The target was a CRM domain-containing protein from Lachnospiraceae: MKSYIADSKMRARIRSAAQSIDPVLSIGKNALTPEFTHSVEEYMEKHEIMKINVLKNCDEDLRELGNTIAERSNTELVQIIGRKIVLYKPAKEEKNRAF

The starting binder was an antibody Fv: VH: QVQLVQSGAEVKKPGSSVKVSCKASGYTSDNLVANWVRQAPGQGLEYLGIINLLLNRLNYNEKFKGRVTITADKSTSTAYMELSSLRSEDTAVYYCARPPGNPDEDGGSFAVWGQGTMVTVSS VL: DVVMTQSPLSLPVTLGQPASISCRSSQSLSKEYVVAKLYWFQQRPGQSPRRLIYQVSERDSGVPDRFSGSGSGTDFTLKISRVEAEDVGVYYCMQSRHSPPTFGQGTKLEIK

Predicted complex (target, then binder):
């Protein structure tokens, strides 16, 4: 499967932009559901990056959780910072891409 | 240490325009984000809009759409807010604010604030 | 626009005693999976606002642990467990769940 992120320079720009956004969704214990995945997909239709807050009652490995969310939502895991997961998916139309 | 430094106080006549600057320093990246908020004397806080250069985001509070223009200059790390058709009720301290510059901390809006720019509109 | 209503608007407190500030929103800030974007700011006399709390209950770095935030739905609270002289100022809640972000009218905390 081809990565959406072309090189390390692009990845660094995405990480830099992620500093400037708030988490938009939270995931807790046993909350990795089709409904949660759909919420990720809906948000990523209109935005290229998102930050997900992992609640303290979720005791899953954050990297494994992030990879699973990315796979199910057809996005790419960019970064784990503390208890935050950062995802990327390019806008469908190239004219709308910030990265 | 992340800082936002704003331009100095201004006195303006009704019907004119004002342009306030907000220069960022101490950041480890070229990420330029600025929210604009104002506070009339003795009053509360009112949101004006945001620019985020890396995300190509520019949003205005509809109350001010048509009178507020927010821009940024990446080469100088400076954001600008211009308010046109000034009225006496636009007299306020204008603030810029942004997320923290530390990549290890949770981002989030309105973490770092400029010192404020007093704009006085009087005849 | 979402109206944020604070109570009380004036809060005289004896040093060392607790203080509590209520913030009510005209629309729910809660939605399944969605982060509640509810903030608390402190503005000391003559200064810019300073963020104390974000996401309802998360304390900013450098904010003393005597400050705490709580709430959900439309009802939110900032508590100060023991008021100190440096806590004098005006406190604002703000929501950014609904566009545009809107602030409460402020609560002036004074030492009596």
């Amino acid at each position: 499967m081809k990565s959406y992120i072309a090189d390390s320079k692009m990845r660094a720009r995405i990480r830099s932009a992620a500093q400037s956004i708030d988490p938009v969704l939270s995931i807790g214990k046993n909350a990795l559901t089709p409904e949660f995945t759909h919420s990720v997909e809906e948000y990523m239709e209109k935005h290229e990056i998102m930050k997900i807050n992992v609640l303290k009652n979720c005791d899953e490995d954050l990297r494994e959780l992030g990879n699973t969310i990315a796979e199910r939502s057809n996005t790419e895991l960019v970064q784990i910072i503390g208890r935050k997961i950062v995802l990327y998916k390019p806008a469908k139309e190239e004219k709308n891409r910030a990265f | 240490q992340v800082q936002l430094v704003q331009s100095g106080a201004e006195v303006k006549k009704p019907g004119s325009s004002v342009k306030v600057s907000c220069k960022a320093s101490g950041y480890t990246s070229d990420n330029l984000v600025a929210n604009w908020v104002r506070q009339a004397p003795g009053q509360g806080l009112e949101y004006l809009g945001i620019i985020n250069l890396l995300l190509n985001r520019l949003n205005y509070n509809e109350k001010f759409k048509g009178r507020v223009t927010i821009t940024a200059d990446k080469s100088t790390s400076t954001a600008y807010m211009e308010l046109s058709s000034l009225r006496s009720e636009d007299t306020a301290v204008y603030y810029c604010a942004r997320p923290p510059g530390n990549p290890d901390e949770d981002g989030g809006s309105f973490a770092v604030w400029g010192q404020g720019t007093m704009v006085t509109v009087s005849s | 626009d979402v109206v944020m209503t604070q109570s009380p608007l004036s809060l005289p407190v004896t040093l060392g005693q607790p203080a509590s500030i209520s913030c009510r929103s005209s629309q729910s800030l809660s939605k399944e999976y969605v982060v509640a974007k509810l903030y608390w700011f402190q503005q000391r006399p003559g200064q810019s606002p300073r963020r104390l709390i974000y996401q309802v209950s998360e304390r900013d770095s450098g904010v003393p642990d005597r400050f705490s935030g709580s709430g959900s739905g439309t009802d939110f609270t900032l508590k100060i467990s023991r008021v100190e002289a440096e806590d004098v100022g005006v406190y604002y809640c703000m929501q950014s769940r609904h566009s545009p972000p809107t602030f409460g009218q402020g609560t002036k905390l004074e030492i009596k």

The site included a helical stretch of the target around Ser16 and Ser20, the loop and strand running from Ile21 to Ser26, and a patch around Thr33 and Phe36. In the starting design, heavy CDR-H2 lay against the helix and reached target Ile49, Ala98 and Phe99. Light CDR-L1 paired with the backbone of target Val24 and Ser26, while heavy Ser109 and light Tyr39 hydrogen-bonded to target Asp22. Residues are numbered sequentially along each chain. All structures and binding effects are model predictions, and experiments might show something different.

The first mutant, heavy N31L/N52F, was predicted to bind better than the starting design. Heavy Asn52 had hydrogen-bonded to target Ser20, whereas the phenylalanine packed against both Ser20 and Ile21, plausibly burying more nonpolar surface. Heavy Asn31 had grazed the target helix, and leucine there found no lasting contact. Both substitutions were carried forward as the baseline.

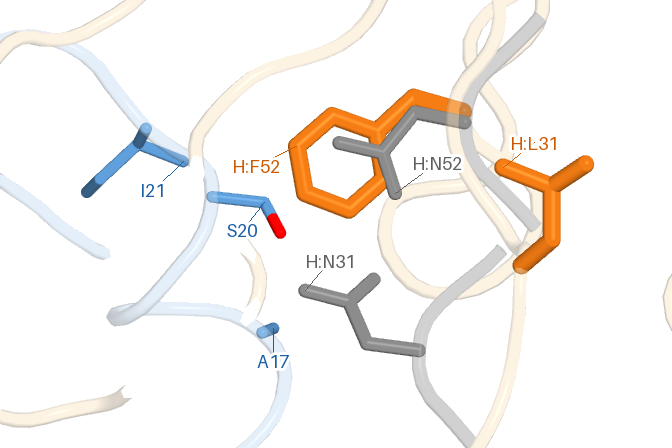
Heavy N31L/N52F beside target Ala17, Ser20 and Ile21, with the old binder laid onto the new pose, old side chains in gray, new ones in orange and target residues in blue. In every panel, a dashed line is a polar contact in that particular model; some don't hold up in repeat predictions, and the text doesn't count them.

The reversion heavy L31N strengthened predicted binding further and became the baseline. Unlike leucine, the restored asparagine hydrogen-bonded to target Ser20 and the backbone of target Ser16, suggesting that this spot suited a small polar side chain. Because the mutant differed from the start only by heavy N52F, it also isolated the benefit of the phenylalanine.

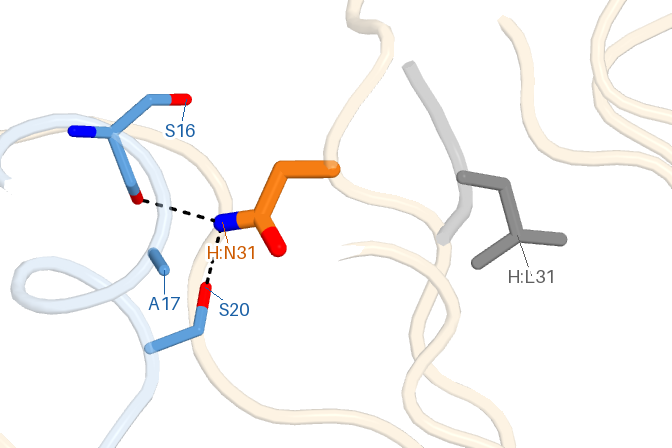
Heavy L31N beside target Ser16, Ala17 and Ser20, with the old binder laid onto the new pose.

Heavy L55V/D106N left predicted binding about the same, and the baseline stood. Heavy Leu55 had rested against target Ile49 and Phe99, but the shorter valine reached only Phe99. Neutralizing heavy Asp106 removed its packing and salt bridge with target Lys84. Neither loss appeared costly; salt bridges near solvent often contribute little.

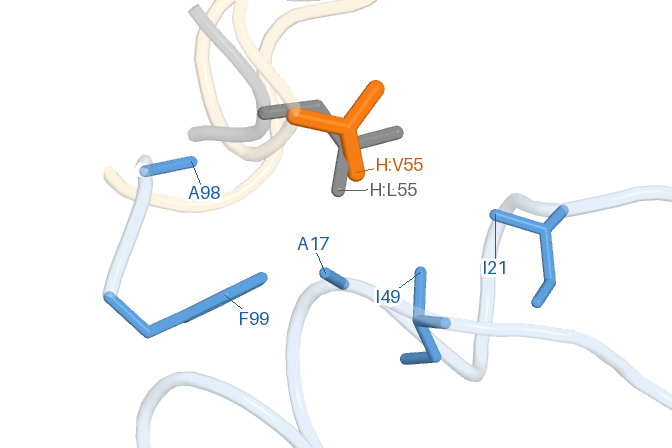
Heavy L55V with target Ala17, Ile49 and Phe99.

With heavy N31D, predicted binding was essentially unchanged, so asparagine was retained. Aspartate kept the hydrogen bond to target Ser20 but lost the one to the backbone of target Ser16, as expected for a carboxylate that cannot donate to a carbonyl. The Ser20 bond may have been sufficient here.

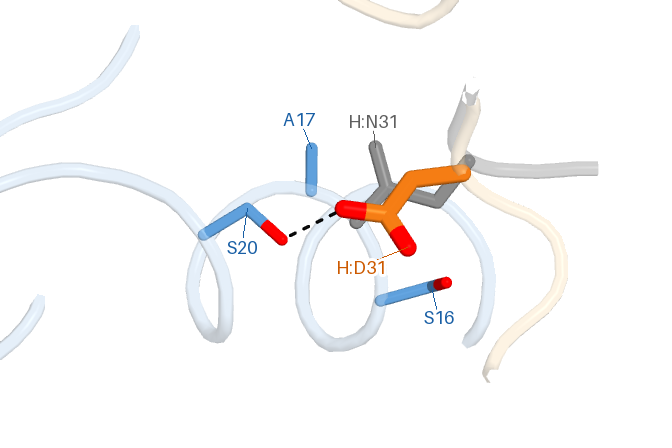
Heavy N31D next to target Ser16, Ala17 and Ser20.

The mutant heavy P99W/light Y33M was predicted to bind worse and was set aside. Heavy Pro99 had packed against target Ser20. Tryptophan extended that contact to target Ile21 and Asp22 and hydrogen-bonded to the latter, but heavy Ser109 lost a bond to the same aspartate. Light Met33 preserved the tyrosine's backbone pairing with target Ser26 and its packing against Glu35 and Phe36, without the hydrogen bond to target Thr33. Either substitution could have been responsible.

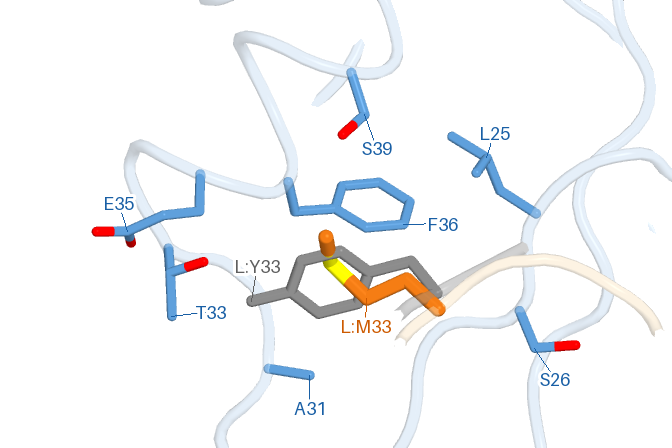
Light Y33M among target Ser26, Thr33, Glu35 and Phe36.

Heavy S109G made little difference to predicted binding and was not adopted. Serine had bonded to target Asp22 through both backbone and side chain, whereas glycine only brushed it. The backbone of neighboring heavy Gly108 formed a new hydrogen bond to that aspartate, which may have compensated.

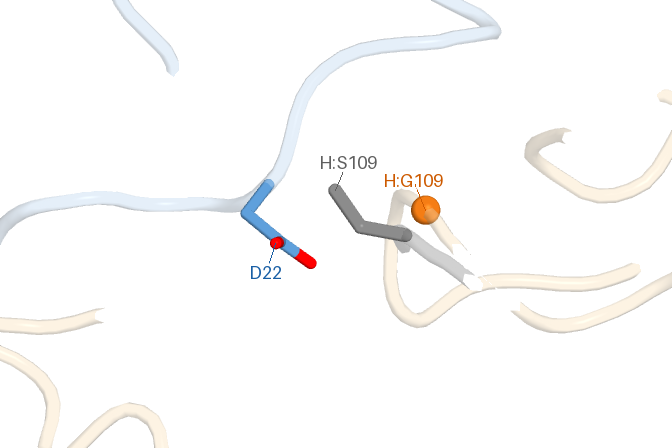
Heavy S109G beside target Asp22.

Predicted binding was far weaker for heavy S29H/F52E, which was rejected. Histidine, like the serine it replaced, only grazed target Ser16. Glutamate exchanged the phenylalanine's packing across target Ala17, Ser20 and Ile21 for a hydrogen bond to Ser20. Nearby, heavy Asn31 lost its bond to that serine, and heavy Leu54 and Leu55 came away from target Ser16 and Ile49, respectively. New CDR-H3 contacts, including a salt bridge from heavy Asp104 to target Arg15, did not make up the difference. A charge on a largely nonpolar patch was a likely cause, though it was not tested alone.

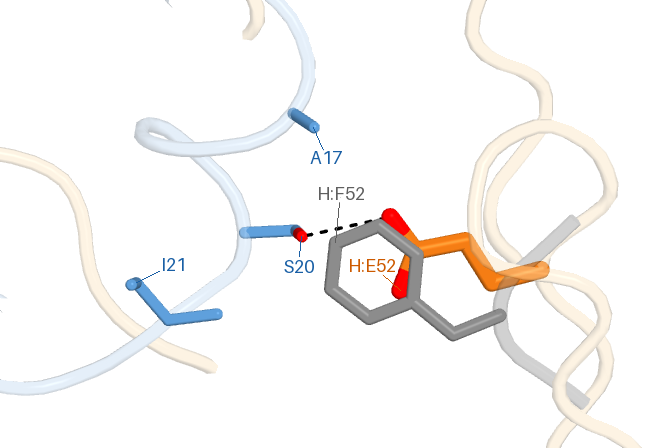
Heavy F52E with target Ala17, Ser20 and Ile21.

The single substitution heavy F52G also weakened predicted binding greatly, and the baseline was kept. Glycine offered nothing to replace the ring's contact with target Ala17, Ser20 and Ile21. Heavy Leu54 shifted from target Ser16 to Phe99, and heavy Asn56 left target Ala98, although heavy Ser29 gained a hydrogen bond to target Ser16. The phenylalanine thus seemed both to cover the helix and to position its own loop.

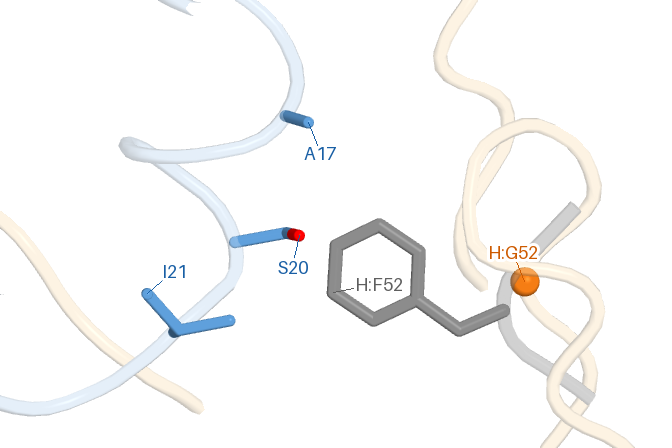
Heavy F52G with target Ala17, Ser20 and Ile21.

Heavy V33L/light Y33W gave weaker predicted binding and was not carried forward. Heavy residue 33 remained at the margin of target Ser20. Light Trp33 kept the tyrosine's backbone pairing and packing, added contact with target Leu25, and hydrogen-bonded to target Ser39 instead of Thr33. Heavy Gly108 also gained a backbone bond to target Asp22. The lost Thr33 bond or the bulk of either new residue may have outweighed these gains.

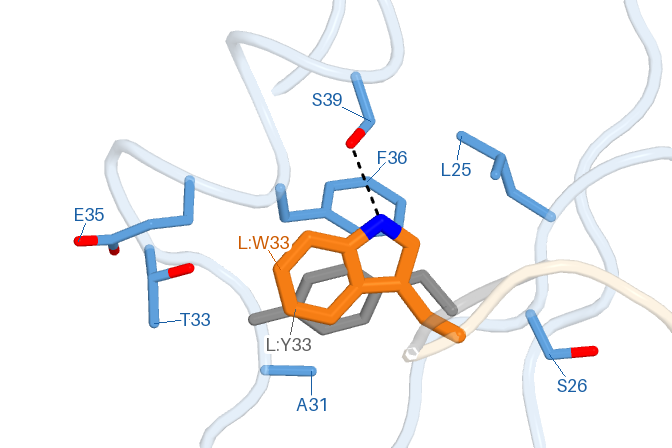
Light Y33W among target Leu25, Thr33, Glu35, Phe36 and Ser39.

For heavy P103D/light S96A, predicted binding was stronger, and both substitutions entered the baseline. Heavy Asp103 kept the proline's contact with target Gln19 and also reached target Ile81, while heavy Asp106 lost its salt bridge to target Lys84. Light residue 96 had no persistent target contact as serine or alanine. The contacts did not clearly explain the gain, and either substitution might have acted through loop shape.

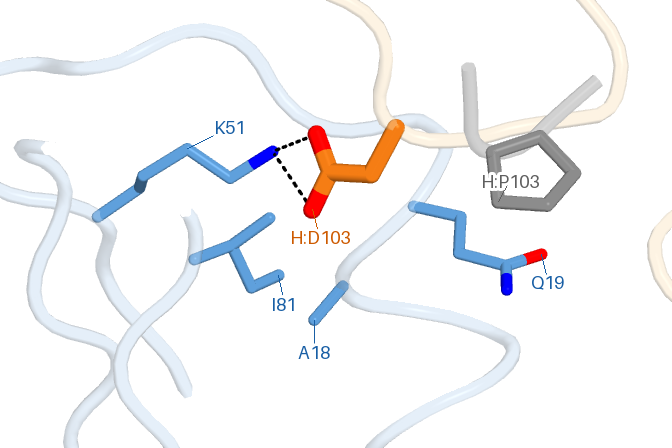
Heavy P103D near target Ala18, Gln19, Lys51 and Ile81.

Heavy N31A/light V35L was predicted to bind much worse than this new baseline and was discarded. Alanine could not make the asparagine's hydrogen bonds to target Ser16 and Ser20. Light Leu35 kept the valine's backbone pairing with target Val24 and its packing along Pro23 to Leu25, extending to Ser26. However, light Gln55 lost a hydrogen bond to target Asn53, and heavy Asp103 left target Gln19. Lost polar anchoring and crowding along the strand were both plausible causes.

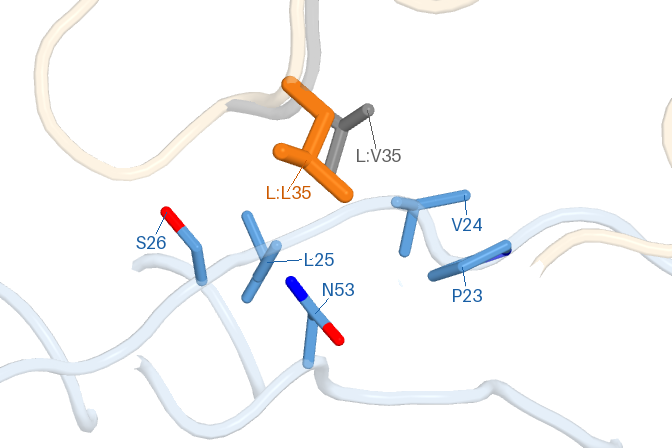
Light V35L alongside target Pro23 to Ser26 and Asn53.

Heavy L55V, this time alone, left predicted binding near the baseline, and leucine stayed. Valine again held target Phe99 and gave up target Ile49, supporting the inference that the Ile49 contact added little.

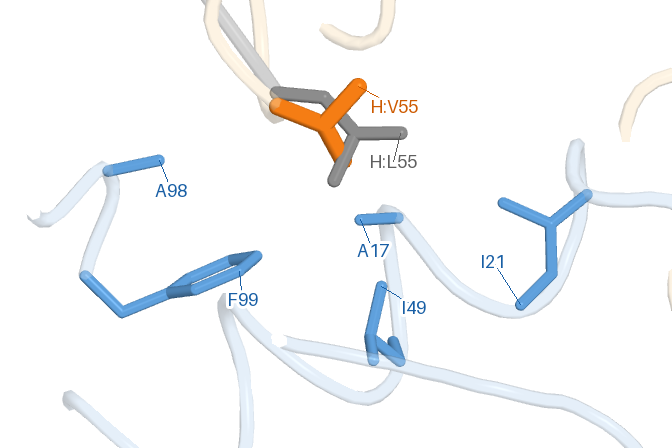
Heavy L55V near target Ile21, Ile49, Ala98 and Phe99.

Heavy S109V weakened predicted binding, so serine was retained. Valine lost the serine's hydrogen bonds to target Asp22 and, in contrast to glycine, brought no replacement bond from heavy Gly108. A branched nonpolar side chain probably suited the carboxylate poorly and left the loop less able to adjust.

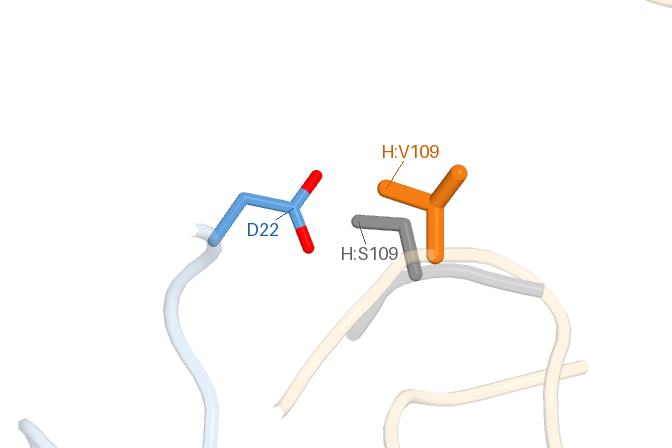
Heavy S109V beside target Asp22.

With heavy L55T/light Y33F, predicted binding fell steeply, and the baseline stood. Threonine lost the leucine's packing against target Ile49 and Phe99 and only skimmed target Ala17 and Ala98. Light Phe33 kept the ring contacts and backbone pairing but lacked the hydroxyl that had bonded to target Thr33. The salt bridge between heavy Asp106 and target Lys84 returned without rescuing the mutant. Since valine had been tolerated at heavy 55, losing target Phe99, Thr33 or both was the likelier explanation.

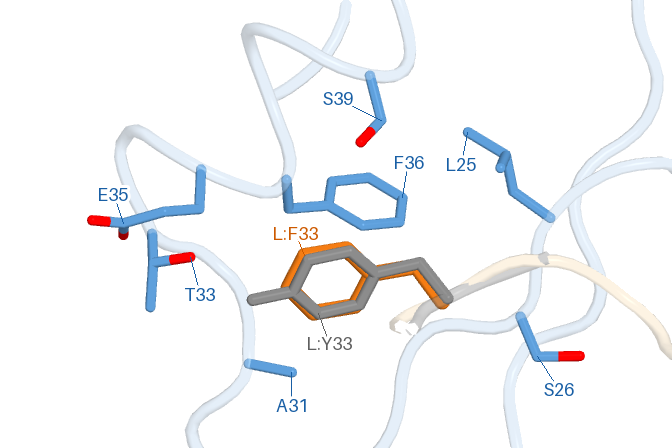
Light Y33F among target Ser26, Thr33, Glu35 and Phe36.

The mutant heavy F52V/light V34I was predicted to bind far worse and was dropped. Valine scarcely reached target Ser20, leaving the phenylalanine's patch largely uncovered, while heavy Asn31 lost its bond to that serine and heavy Asn56 left target Ala98. Light Ile34 packed more closely against target Leu25 than valine had, heavy Val33 settled against target Ser20, and the heavy Asp106 salt bridge re-formed. The glycine result pointed to the missing ring, although a cost from the isoleucine could not be excluded.

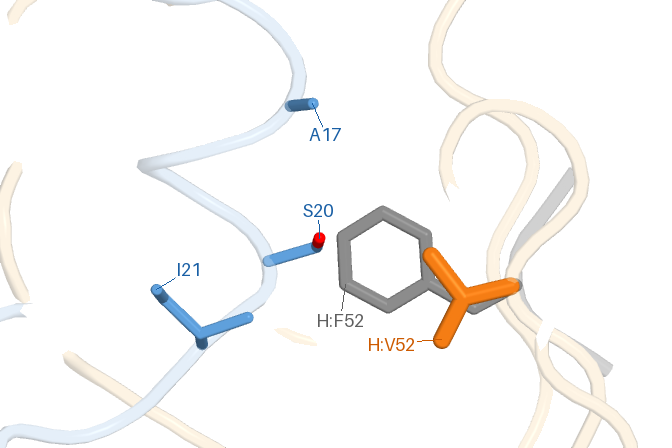
Heavy F52V with target Ala17, Ser20 and Ile21.

Light V34T was predicted to bind about as well as the baseline and was not adopted. Valine and the similarly shaped threonine both made only glancing contact with target Val24 and Leu25, which probably explained why the added polarity mattered little.

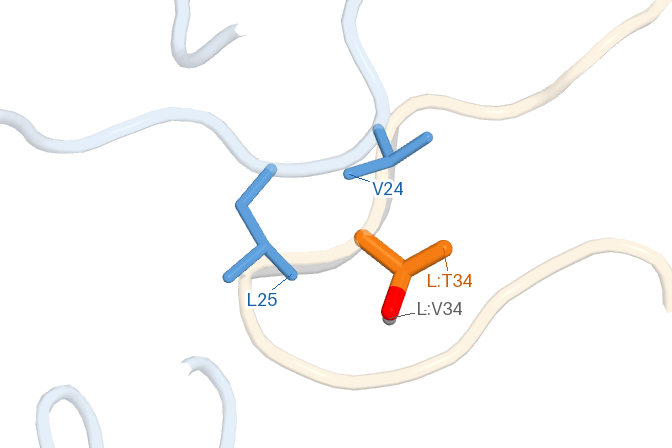
Light V34T beside target Val24 and Leu25.

The best design carried heavy N52F/P103D and light S96A. It was predicted to bind far better than the start, with moderate confidence in the modelled interface. Its sequence was: VH: QVQLVQSGAEVKKPGSSVKVSCKASGYTSDNLVANWVRQAPGQGLEYLGIIFLLLNRLNYNEKFKGRVTITADKSTSTAYMELSSLRSEDTAVYYCARPPGNDDEDGGSFAVWGQGTMVTVSS VL: DVVMTQSPLSLPVTLGQPASISCRSSQSLSKEYVVAKLYWFQQRPGQSPRRLIYQVSERDSGVPDRFSGSGSGTDFTLKISRVEAEDVGVYYCMQARHSPPTFGQGTKLEIK

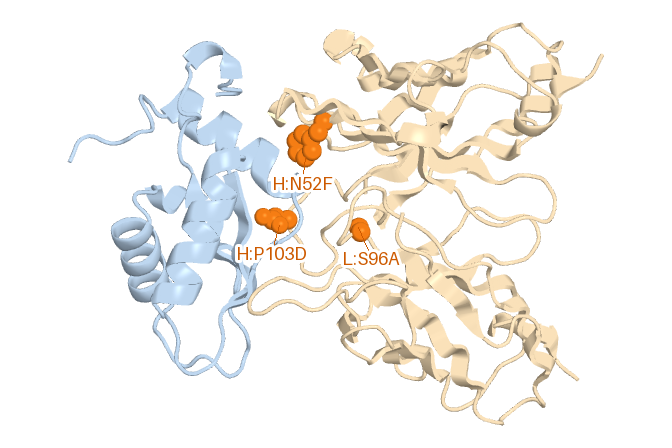
The whole final complex, with the target in pale blue, the binder in pale orange and side chains that differ from the start as orange spheres.

Overall, the predictions most clearly favored an aromatic ring at heavy 52, covering target Ala17, Ser20 and Ile21. Phenylalanine outperformed asparagine, and mutants carrying glycine, valine or glutamate fared far worse. Around it, they favored a small hydrogen-bonding residue at heavy 31, asparagine or aspartate, facing target Ser20, and a nonpolar residue at heavy 55 able to reach target Phe99. Target Asp22 appeared to need hydrogen-bond donors, supplied by light Tyr39 and heavy Ser109; glycine was tolerated at heavy 109, but valine was disfavored.

On the light chain, the predictions favored keeping Tyr33 and Val35 paired with the target backbone, with the tyrosine hydroxyl reaching target Thr33, although neither residue was replaced alone. Heavy Asp103 and light Ala96 were likewise supported only as a pair. Contacts with target Lys84 and Ile49 appeared dispensable. The changes to avoid were those that uncovered the target helix or gave up hydrogen bonding to target Asp22 or Thr33, even when the mutant gained contacts elsewhere.